Biochemist: The target is a STAS/SEC14 domain-containing protein from a Rhodospirillales bacterium: MAWEQYIDQEYNCVVVVHKGQWDDVEPLFQLKDLVNRPDHREGMNILRDMRRAQFSSNLNYNWFSAQRSAFLTIDGKLGKCRIANVVGSEAQFGIINQIRLIMDDTWVARMPFMDMLEAKRWLGLPDDYGPDLVPNEITLPFSVK

The starting design is a 63-residue minibinder: MSSFEDSGLTVYLDKDEKDYKKLKKFIDKNSKKGKLKLLSAKKIGKKYKVAVNPLDRSLFGFR

Structure prediction before any mutation:
């Protein structure tokens, strides 16, 4: 499992790009990694691009409910912010929407999106901001020809 | 360790050894040109965790 993470002080936003298998522990591990970075600040919004990720079949309401306490601890370190989760299918949308419903009582507002532009607008980002990369190679700096 | 001294953008990448060799060449080239600052590179198991500050944000598609 791998993600690429862009911490942008100019727009007070973190961009996370997921590729490959997105297993049942990955959402928690990514957020734990983020809040321990020296350049993360409480209140940064998060634009999470999952359009190229494949979800584990174990991700369901019961799994997310079991992780609520761990997510609450992390939400305390994230502070008041918005997390836009951009997905590639309606099935993924439904799964991610369950996180929003389970965590609707914290300062962290979560919202799933099928459209990256809508996600950017919800976060107050410019339409041409960051991760609208060509699907083949998203941030491969060594692929320059 | 200051990730925003020069541009306010920090990029965290995980690379295997093969891809890290290519990334290192990219980092070295653009550092000499003043477009990129390497913040850290750590080998953990068979992977390299790399953090950079791109002074030219367009190197990673940000504009």
């Amino acid at each position: 499992m791998a993600w690429e993470q862009y911490i942008d002080q100019e727009y007070n936003c973190v961009v996370v790009v997921h590729k490959g298998q997105w297993d049942d522990v990955e959402p928690l591990f990514q957020l734990k990694d983020l809040v321990n970075r020296p350049d993360h600040r409480e209140g940064m919004n998060i634009l999470r691009d999952m359009r190229r990720a494949q979800f584990s079949s174990n991700l369901n309401y019961n799994w997310f409910s079991a992780q609520r306490s761990a997510f609450l601890t992390i939400d305390g370190k994230l502070g008041k912010c918005r997390i836009a989760n951009v997905v590639g299918s309606e099935a993924q949308f439904g799964i991610i929407n369950q996180i929003r419903l389970i965590m609707d009582d914290t300062w962290v507002a979560r919202m799933p999106f099928m459209d990256m532009l809508e996600a950017k607008r919800w976060l107050g980002l410019p339409d041409d901001y960051g991760p609208d990369l060509v699907p083949n190679e998203i941030t491969l700096p060594f692929s320059v020809k | 360790m200051s990730s925003f001294e020069d541009s306010g953008l920090t990029v965290y990448l995980d690379k295997d050894e093969k891809d890290y060799k290519k990334l290192k060449k990219f980092i070295d080239k653009n550092s000499k040109k003043g477009k990129l600052k390497l913040l850290s590179a750590k080998k953990i198991g068979k992977k390299y965790k790399v953090a950079v500050n791109p002074l030219d944000r367009s190197l990673f598609g940000f504009r």

Where do they meet?

Structural biologist: The binder's first strand pairs with a target strand, making backbone hydrogen bonds to the target's Gln5, Ile7 and Gln9. Binder residues Leu9, Val11, Phe60 and Phe62 gather around target Tyr6, and the binder's first helix rests against target Pro141 and Phe142. All the structures and outcomes we discuss are computed predictions, unverified by measurement.

Biochemist: With that design as the baseline, what do the binder mutations Phe4Lys and Gly8Ser do?

Structural biologist: They are predicted to be severely damaging. Both sit in a loop, where Phe4 has no lasting target contact and Gly8 bonds to the backbone of target Gln9. The candidate cannot be placed reliably on the target. Glycine may permit a backbone shape that serine resists, but either mutation could be responsible.

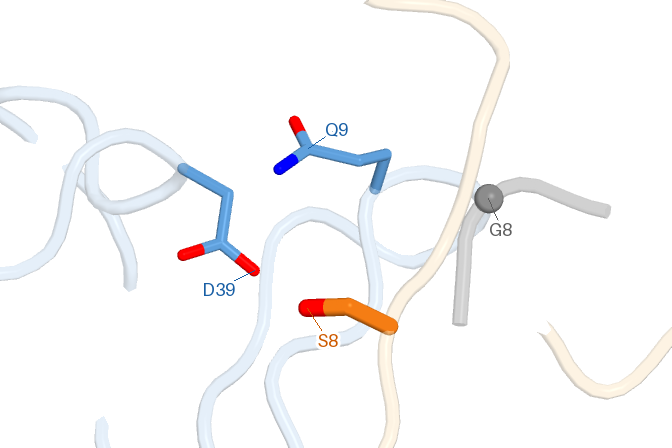
Gly8Ser overlaid on the baseline pose near target Gln9 and Asp39, with the old side chain gray, the new one orange and target residues blue. Throughout, dashed lines are the polar contacts of just the one model drawn; the description keeps to bonds found in a majority of the models.

Biochemist: What about Tyr12Ser with Arg63Gln?

Structural biologist: That candidate underperforms in silico. Tyr12, on the first strand, lies against target Ile7, Arg37 and Asp39 and hydrogen-bonds to Asp39. Serine keeps the backbone pairing and bonds to Arg37, but gives up the ring's contacts, which probably costs more than loop residue Gln63 gains by bonding to target Asp128.

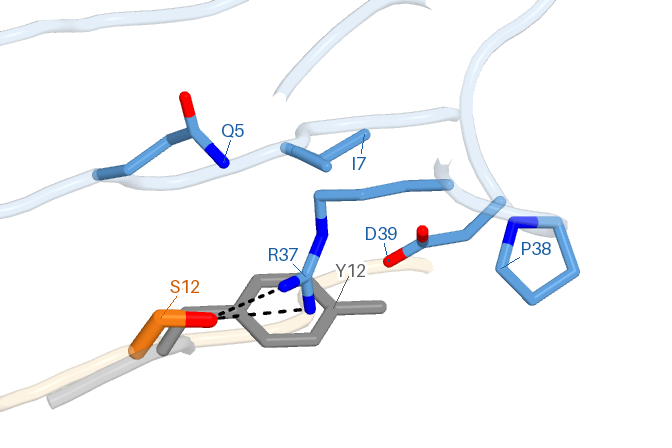
Tyr12Ser beside target Gln5, Ile7, Arg37 and Asp39.

Biochemist: And Phe4Ala, Leu9Val and Tyr12Phe together?

Structural biologist: They come out far behind, with no dependable bound arrangement. Valine shortens a side chain that meets target Tyr6 and Asp8, and phenylalanine lacks the hydroxyl available to target Asp39. Either could matter, as could Phe4Ala.

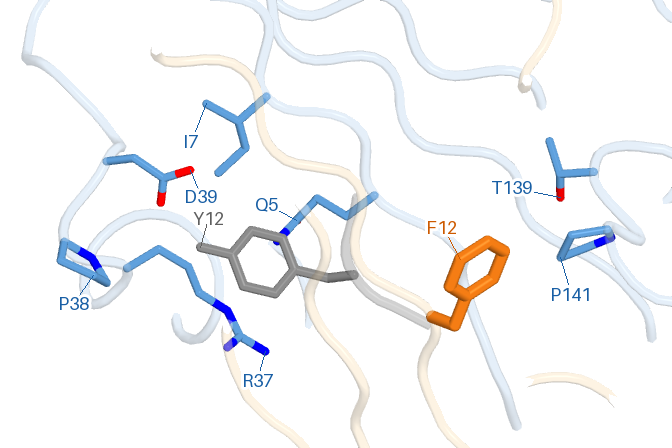
Tyr12Phe overlaid on the baseline pose near target Ile7, Arg37 and Asp39.

Biochemist: How do Leu13Phe, Asp14Tyr and Lys15Glu fare?

Structural biologist: They are expected to enhance affinity, and this becomes the baseline. Where Asp14 has no steady contact, Tyr14 makes a backbone hydrogen bond with target Trp3 and nestles against Trp3 and Phe29, extending the strand pairing. Phe13 keeps the contact with target Glu4 and adds Phe142. Glu15 trades a salt bridge with target Glu4 for one with Lys19, though Glu4's like charge stays close.

On the binder's third strand, Lys47 now bonds to the backbone of target Met1, while Lys49 meets target Phe29 and Asp33. The longer pairing plausibly helps, but no mutation is isolated.

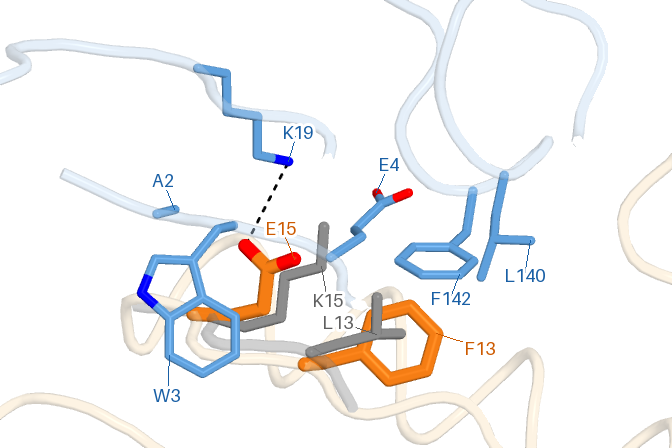
Lys15Glu and Leu13Phe near target Glu4, Lys19 and Phe142, with the old binder overlaid on the new pose.

Biochemist: What happens with Phe13Leu and Lys47Glu?

Structural biologist: The pair underperforms badly in silico, and its placement is uncertain. Leucine removes the ring beside target Glu4 and Phe142, while glutamate reverses the charge next to target Met1. The starting design docks with Leu13, so leucine alone is not an obvious explanation.

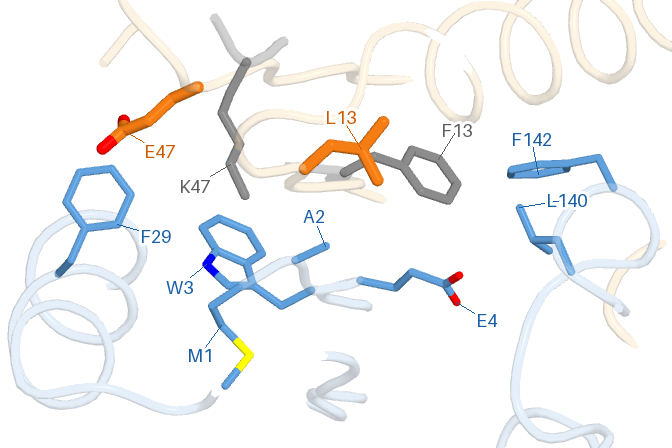
Phe13Leu and Lys47Glu overlaid on the baseline pose near target Met1, Glu4 and Phe142.

Biochemist: And Phe13Lys with Lys47Tyr?

Structural biologist: These are expected to reduce affinity sharply. A flexible charge replaces the ring against target Glu4 and Phe142, and a ring replaces the lysine bonded to target Met1. Without a credible complex, their effects cannot be separated.

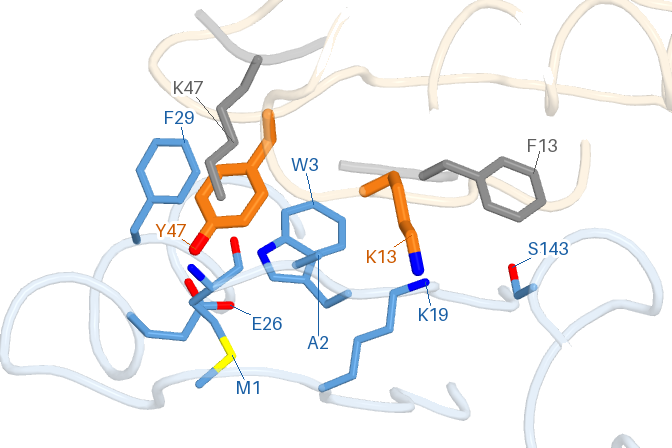
Phe13Lys and Lys47Tyr overlaid on the baseline pose near target Met1, Trp3 and Phe29.

Biochemist: What of Phe26Met and Arg63Pro?

Structural biologist: They fall far behind in the prediction, with no settled docking. In the baseline, helix residue Phe26 touches target Pro141 and Phe142, and Arg63 forms a salt bridge with target Asp128. Losing either the ring or the charge might explain it.

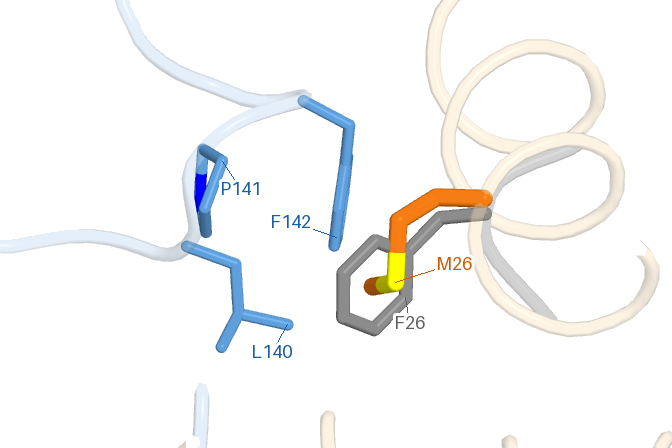
Phe26Met overlaid on the baseline pose near target Leu140, Pro141 and Phe142.

Biochemist: How about Glu15Ile with Lys49Asp?

Structural biologist: That is predicted to be advantageous, and both mutations enter the baseline. Ile15 only grazes target Ala2 and Trp3, giving up the Lys19 salt bridge but removing a negative charge beside Glu4. Asp49 surrenders lysine's contacts with target Phe29 and Asp33, but turns a like-charge encounter with Arg37 into a salt bridge. Binder Tyr14 also gains target Met1, while binder Phe26 loses Pro141. Relief of repulsion may be the common thread.

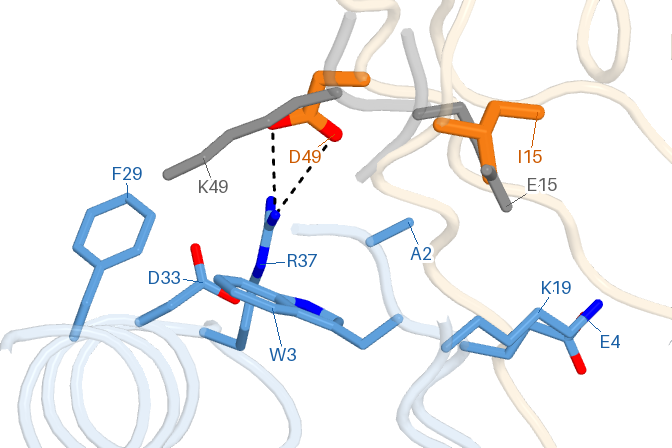
Lys49Asp and Glu15Ile with target Glu4, Lys19, Asp33 and Arg37.

Biochemist: What do Lys22Met and Phe60Tyr do?

Structural biologist: They are predicted to be strongly damaging. Yet helix position 22 still touches target Phe142, and loop position 60 still touches target Tyr6. The contacts do not explain this result.

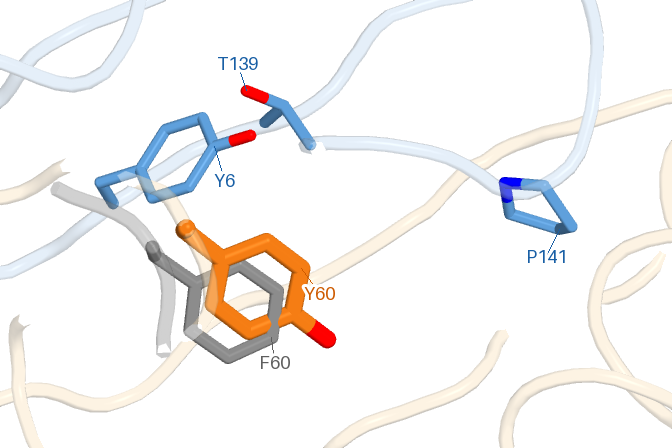
Phe60Tyr beside target Tyr6, Thr139 and Pro141.

Biochemist: And Phe13His with Phe26Ile?

Structural biologist: That candidate comes out far behind and has no trustworthy placement. In this baseline, Phe13 rests against target Glu4 and Phe26 against target Phe142. A smaller, more polar ring and a branched side chain may fill those spaces poorly.

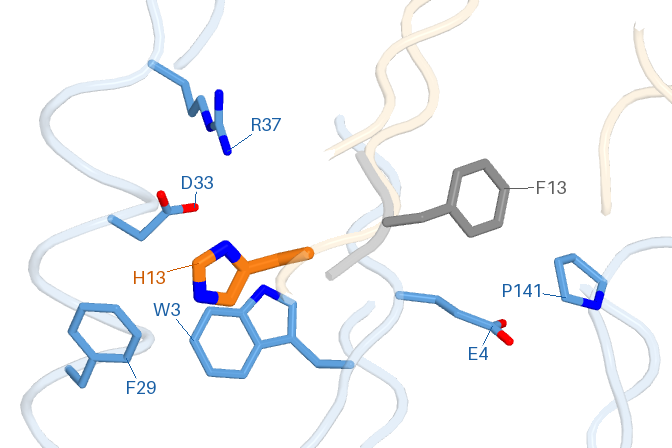
Phe13His overlaid on the baseline pose near target Trp3 and Glu4.

Biochemist: What about Lys47Tyr and Arg57Lys?

Structural biologist: This candidate outperforms the baseline in silico and replaces it. Tyr47 lies against target Met1 instead of bonding to its backbone, while binder Tyr14 loses its Met1 contact. In the loop, Lys57 preserves the salt bridges to target Asp8 and Glu10, though arginine's packing against Glu10 goes. An aromatic ring suits methionine, but either mutation could supply the gain. Tyr47's presence here suggests that Phe13Lys is the liability in the earlier pairing, although the backgrounds differ.

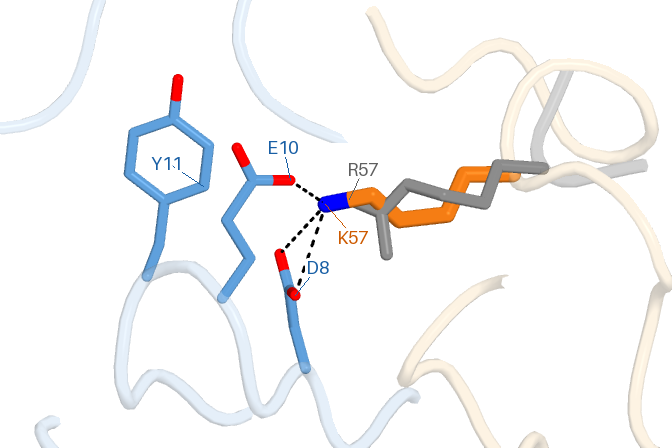
Arg57Lys with target Asp8, Glu10 and Tyr11.

Biochemist: How do Leu9Tyr, Phe26Tyr and Leu59Ile compare?

Structural biologist: They are expected to reduce affinity greatly. Tyr9 keeps target Tyr6 but loses Asp8, Tyr26 reaches target Pro141, and loop position 59 still has no steady partner. The binder shifts, and its Thr10 stops packing against target Asp39. Perhaps the larger residue at position 9 unsettles the paired strand.

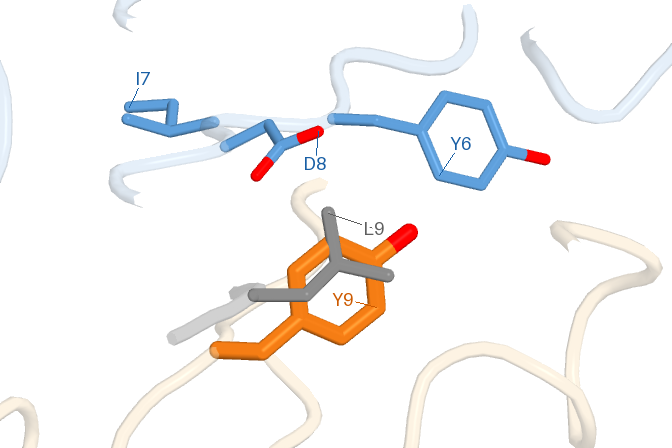
Leu9Tyr beside target Tyr6, Ile7 and Asp8.

Biochemist: And Phe13Glu, Asp49Ile and Arg63Lys?

Structural biologist: The prediction puts them far behind. Phe13 now contacts target Glu4 and Ile138; glutamate loses Ile138 and brings a like charge to Glu4. Ile49 forfeits the salt bridge to target Arg37, and Lys63 touches target Asp128 without one. The binder shifts, its Phe26 gaining target Pro141 and its Lys57 losing the bridge to target Asp8. Poorer charge matching is a likely cause.

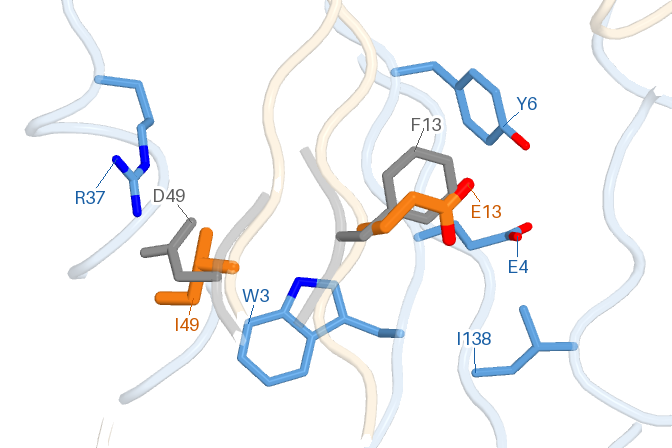
Phe13Glu and Asp49Ile with target Glu4, Arg37 and Ile138.

Biochemist: What follows from Phe13Lys with Phe26Val?

Structural biologist: They underperform heavily in silico, yielding no convincing complex. Lysine might seem a match for target Glu4, but it sacrifices the ring against Glu4 and Ile138. Phe26 has no persistent target contact in this baseline, though valine could weaken its helix.

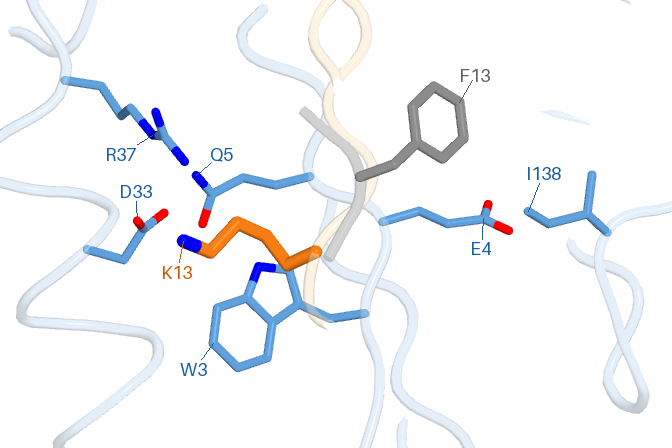
Phe13Lys overlaid on the baseline pose near target Glu4 and Ile138.

Biochemist: What about Val11Phe, Asp19Pro and Asp49Pro?

Structural biologist: Together they are predicted to be highly damaging, and the docking is unresolved. Phenylalanine could crowd target Tyr6, where Val11 sits. The prolines remove the charges that pair with target Lys19 and Arg37, and may distort the binder's first helix and third strand.

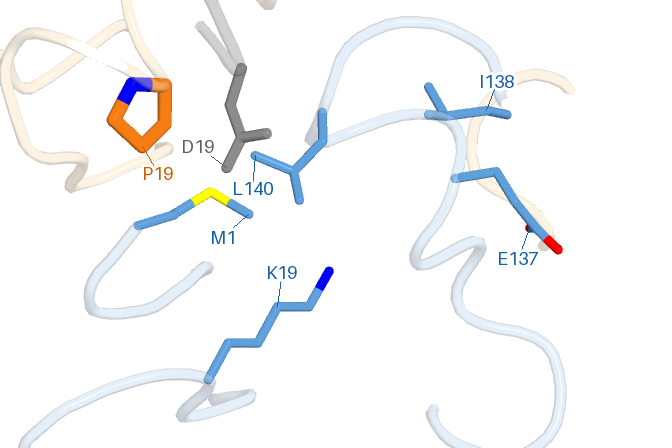
Asp19Pro with target Met1, Lys19 and Glu137.

Biochemist: How does Tyr12Leu with Phe26Trp do?

Structural biologist: It comes out behind in the prediction. Leu12 keeps the backbone bond and touches target Gln5 and Arg37, but loses Ile7 and Asp39. Trp26 gains target Ile138, apparently without compensating.

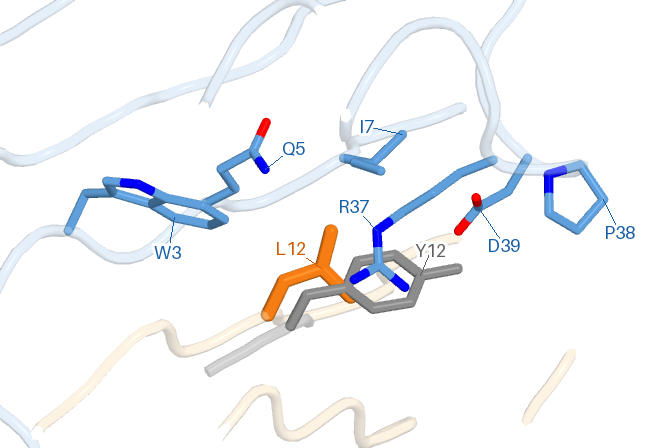
Tyr12Leu near target Gln5, Ile7, Arg37 and Asp39.

Biochemist: And Tyr12Leu with Tyr47Arg and Arg63Asn?

Structural biologist: That is expected to reduce affinity substantially. Leu12 again loses target Ile7 and Asp39. Arg47 both touches target Met1 and bonds to its backbone, while Asn63 exchanges the salt bridge with target Asp128 for a hydrogen bond. The losses at positions 12 and 63 may add up.

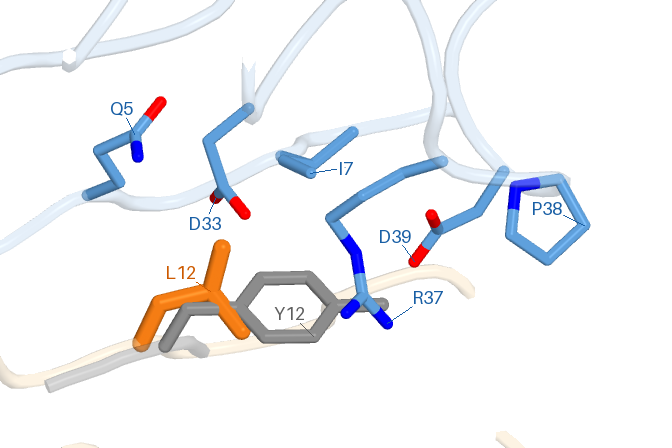
Tyr12Leu with target Gln5, Ile7, Asp33, Arg37 and Asp39.

Biochemist: Which design is best overall?

Structural biologist: The one carrying Leu13Phe, Asp14Tyr, Lys15Ile, Lys47Tyr, Lys49Asp and Arg57Lys. Its modelled interface is confident, and it comes out far ahead of the start in the prediction: MSSFEDSGLTVYFYIDEKDYKKLKKFIDKNSKKGKLKLLSAKKIGKYYDVAVNPLDKSLFGFR

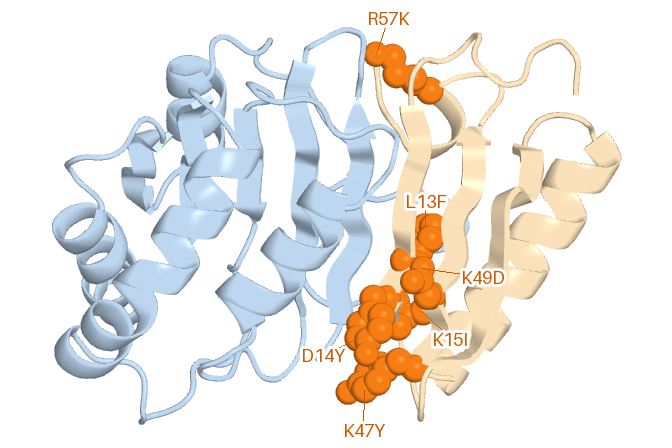
The final complex, with the target pale blue, the binder pale orange and side chains that differ from the start as orange spheres.

Biochemist: So what does this target want from a binder?

Structural biologist: The predictions favor a strand paired with the target from Trp3 to Gln9, through binder Gly8, Thr10, Tyr12 and Tyr14. Around target Tyr6, they favor the binder's nonpolar Leu9, Val11, Phe60 and Phe62. Aromatic residues suit binder positions 12 to 14: tyrosine for target Ile7, Arg37 and Asp39, phenylalanine for Glu4 and Ile138, and tyrosine for Trp3 and Phe29.

At the edges, the favored binder has an uncharged residue at 15, tyrosine at 47 against target Met1, acids at 19 and 49 facing target Lys19 and Arg37, lysine at 57 for target Asp8 and Glu10, and arginine at 63 for target Asp128.

The predictions argue against replacing binder Tyr12, Phe13 or even the variably engaged Phe26, adding bulk at 9 or 11, placing acids beside target Glu4, and putting proline into helices or strands. Because every candidate combines mutations, each of these preferences remains an inference.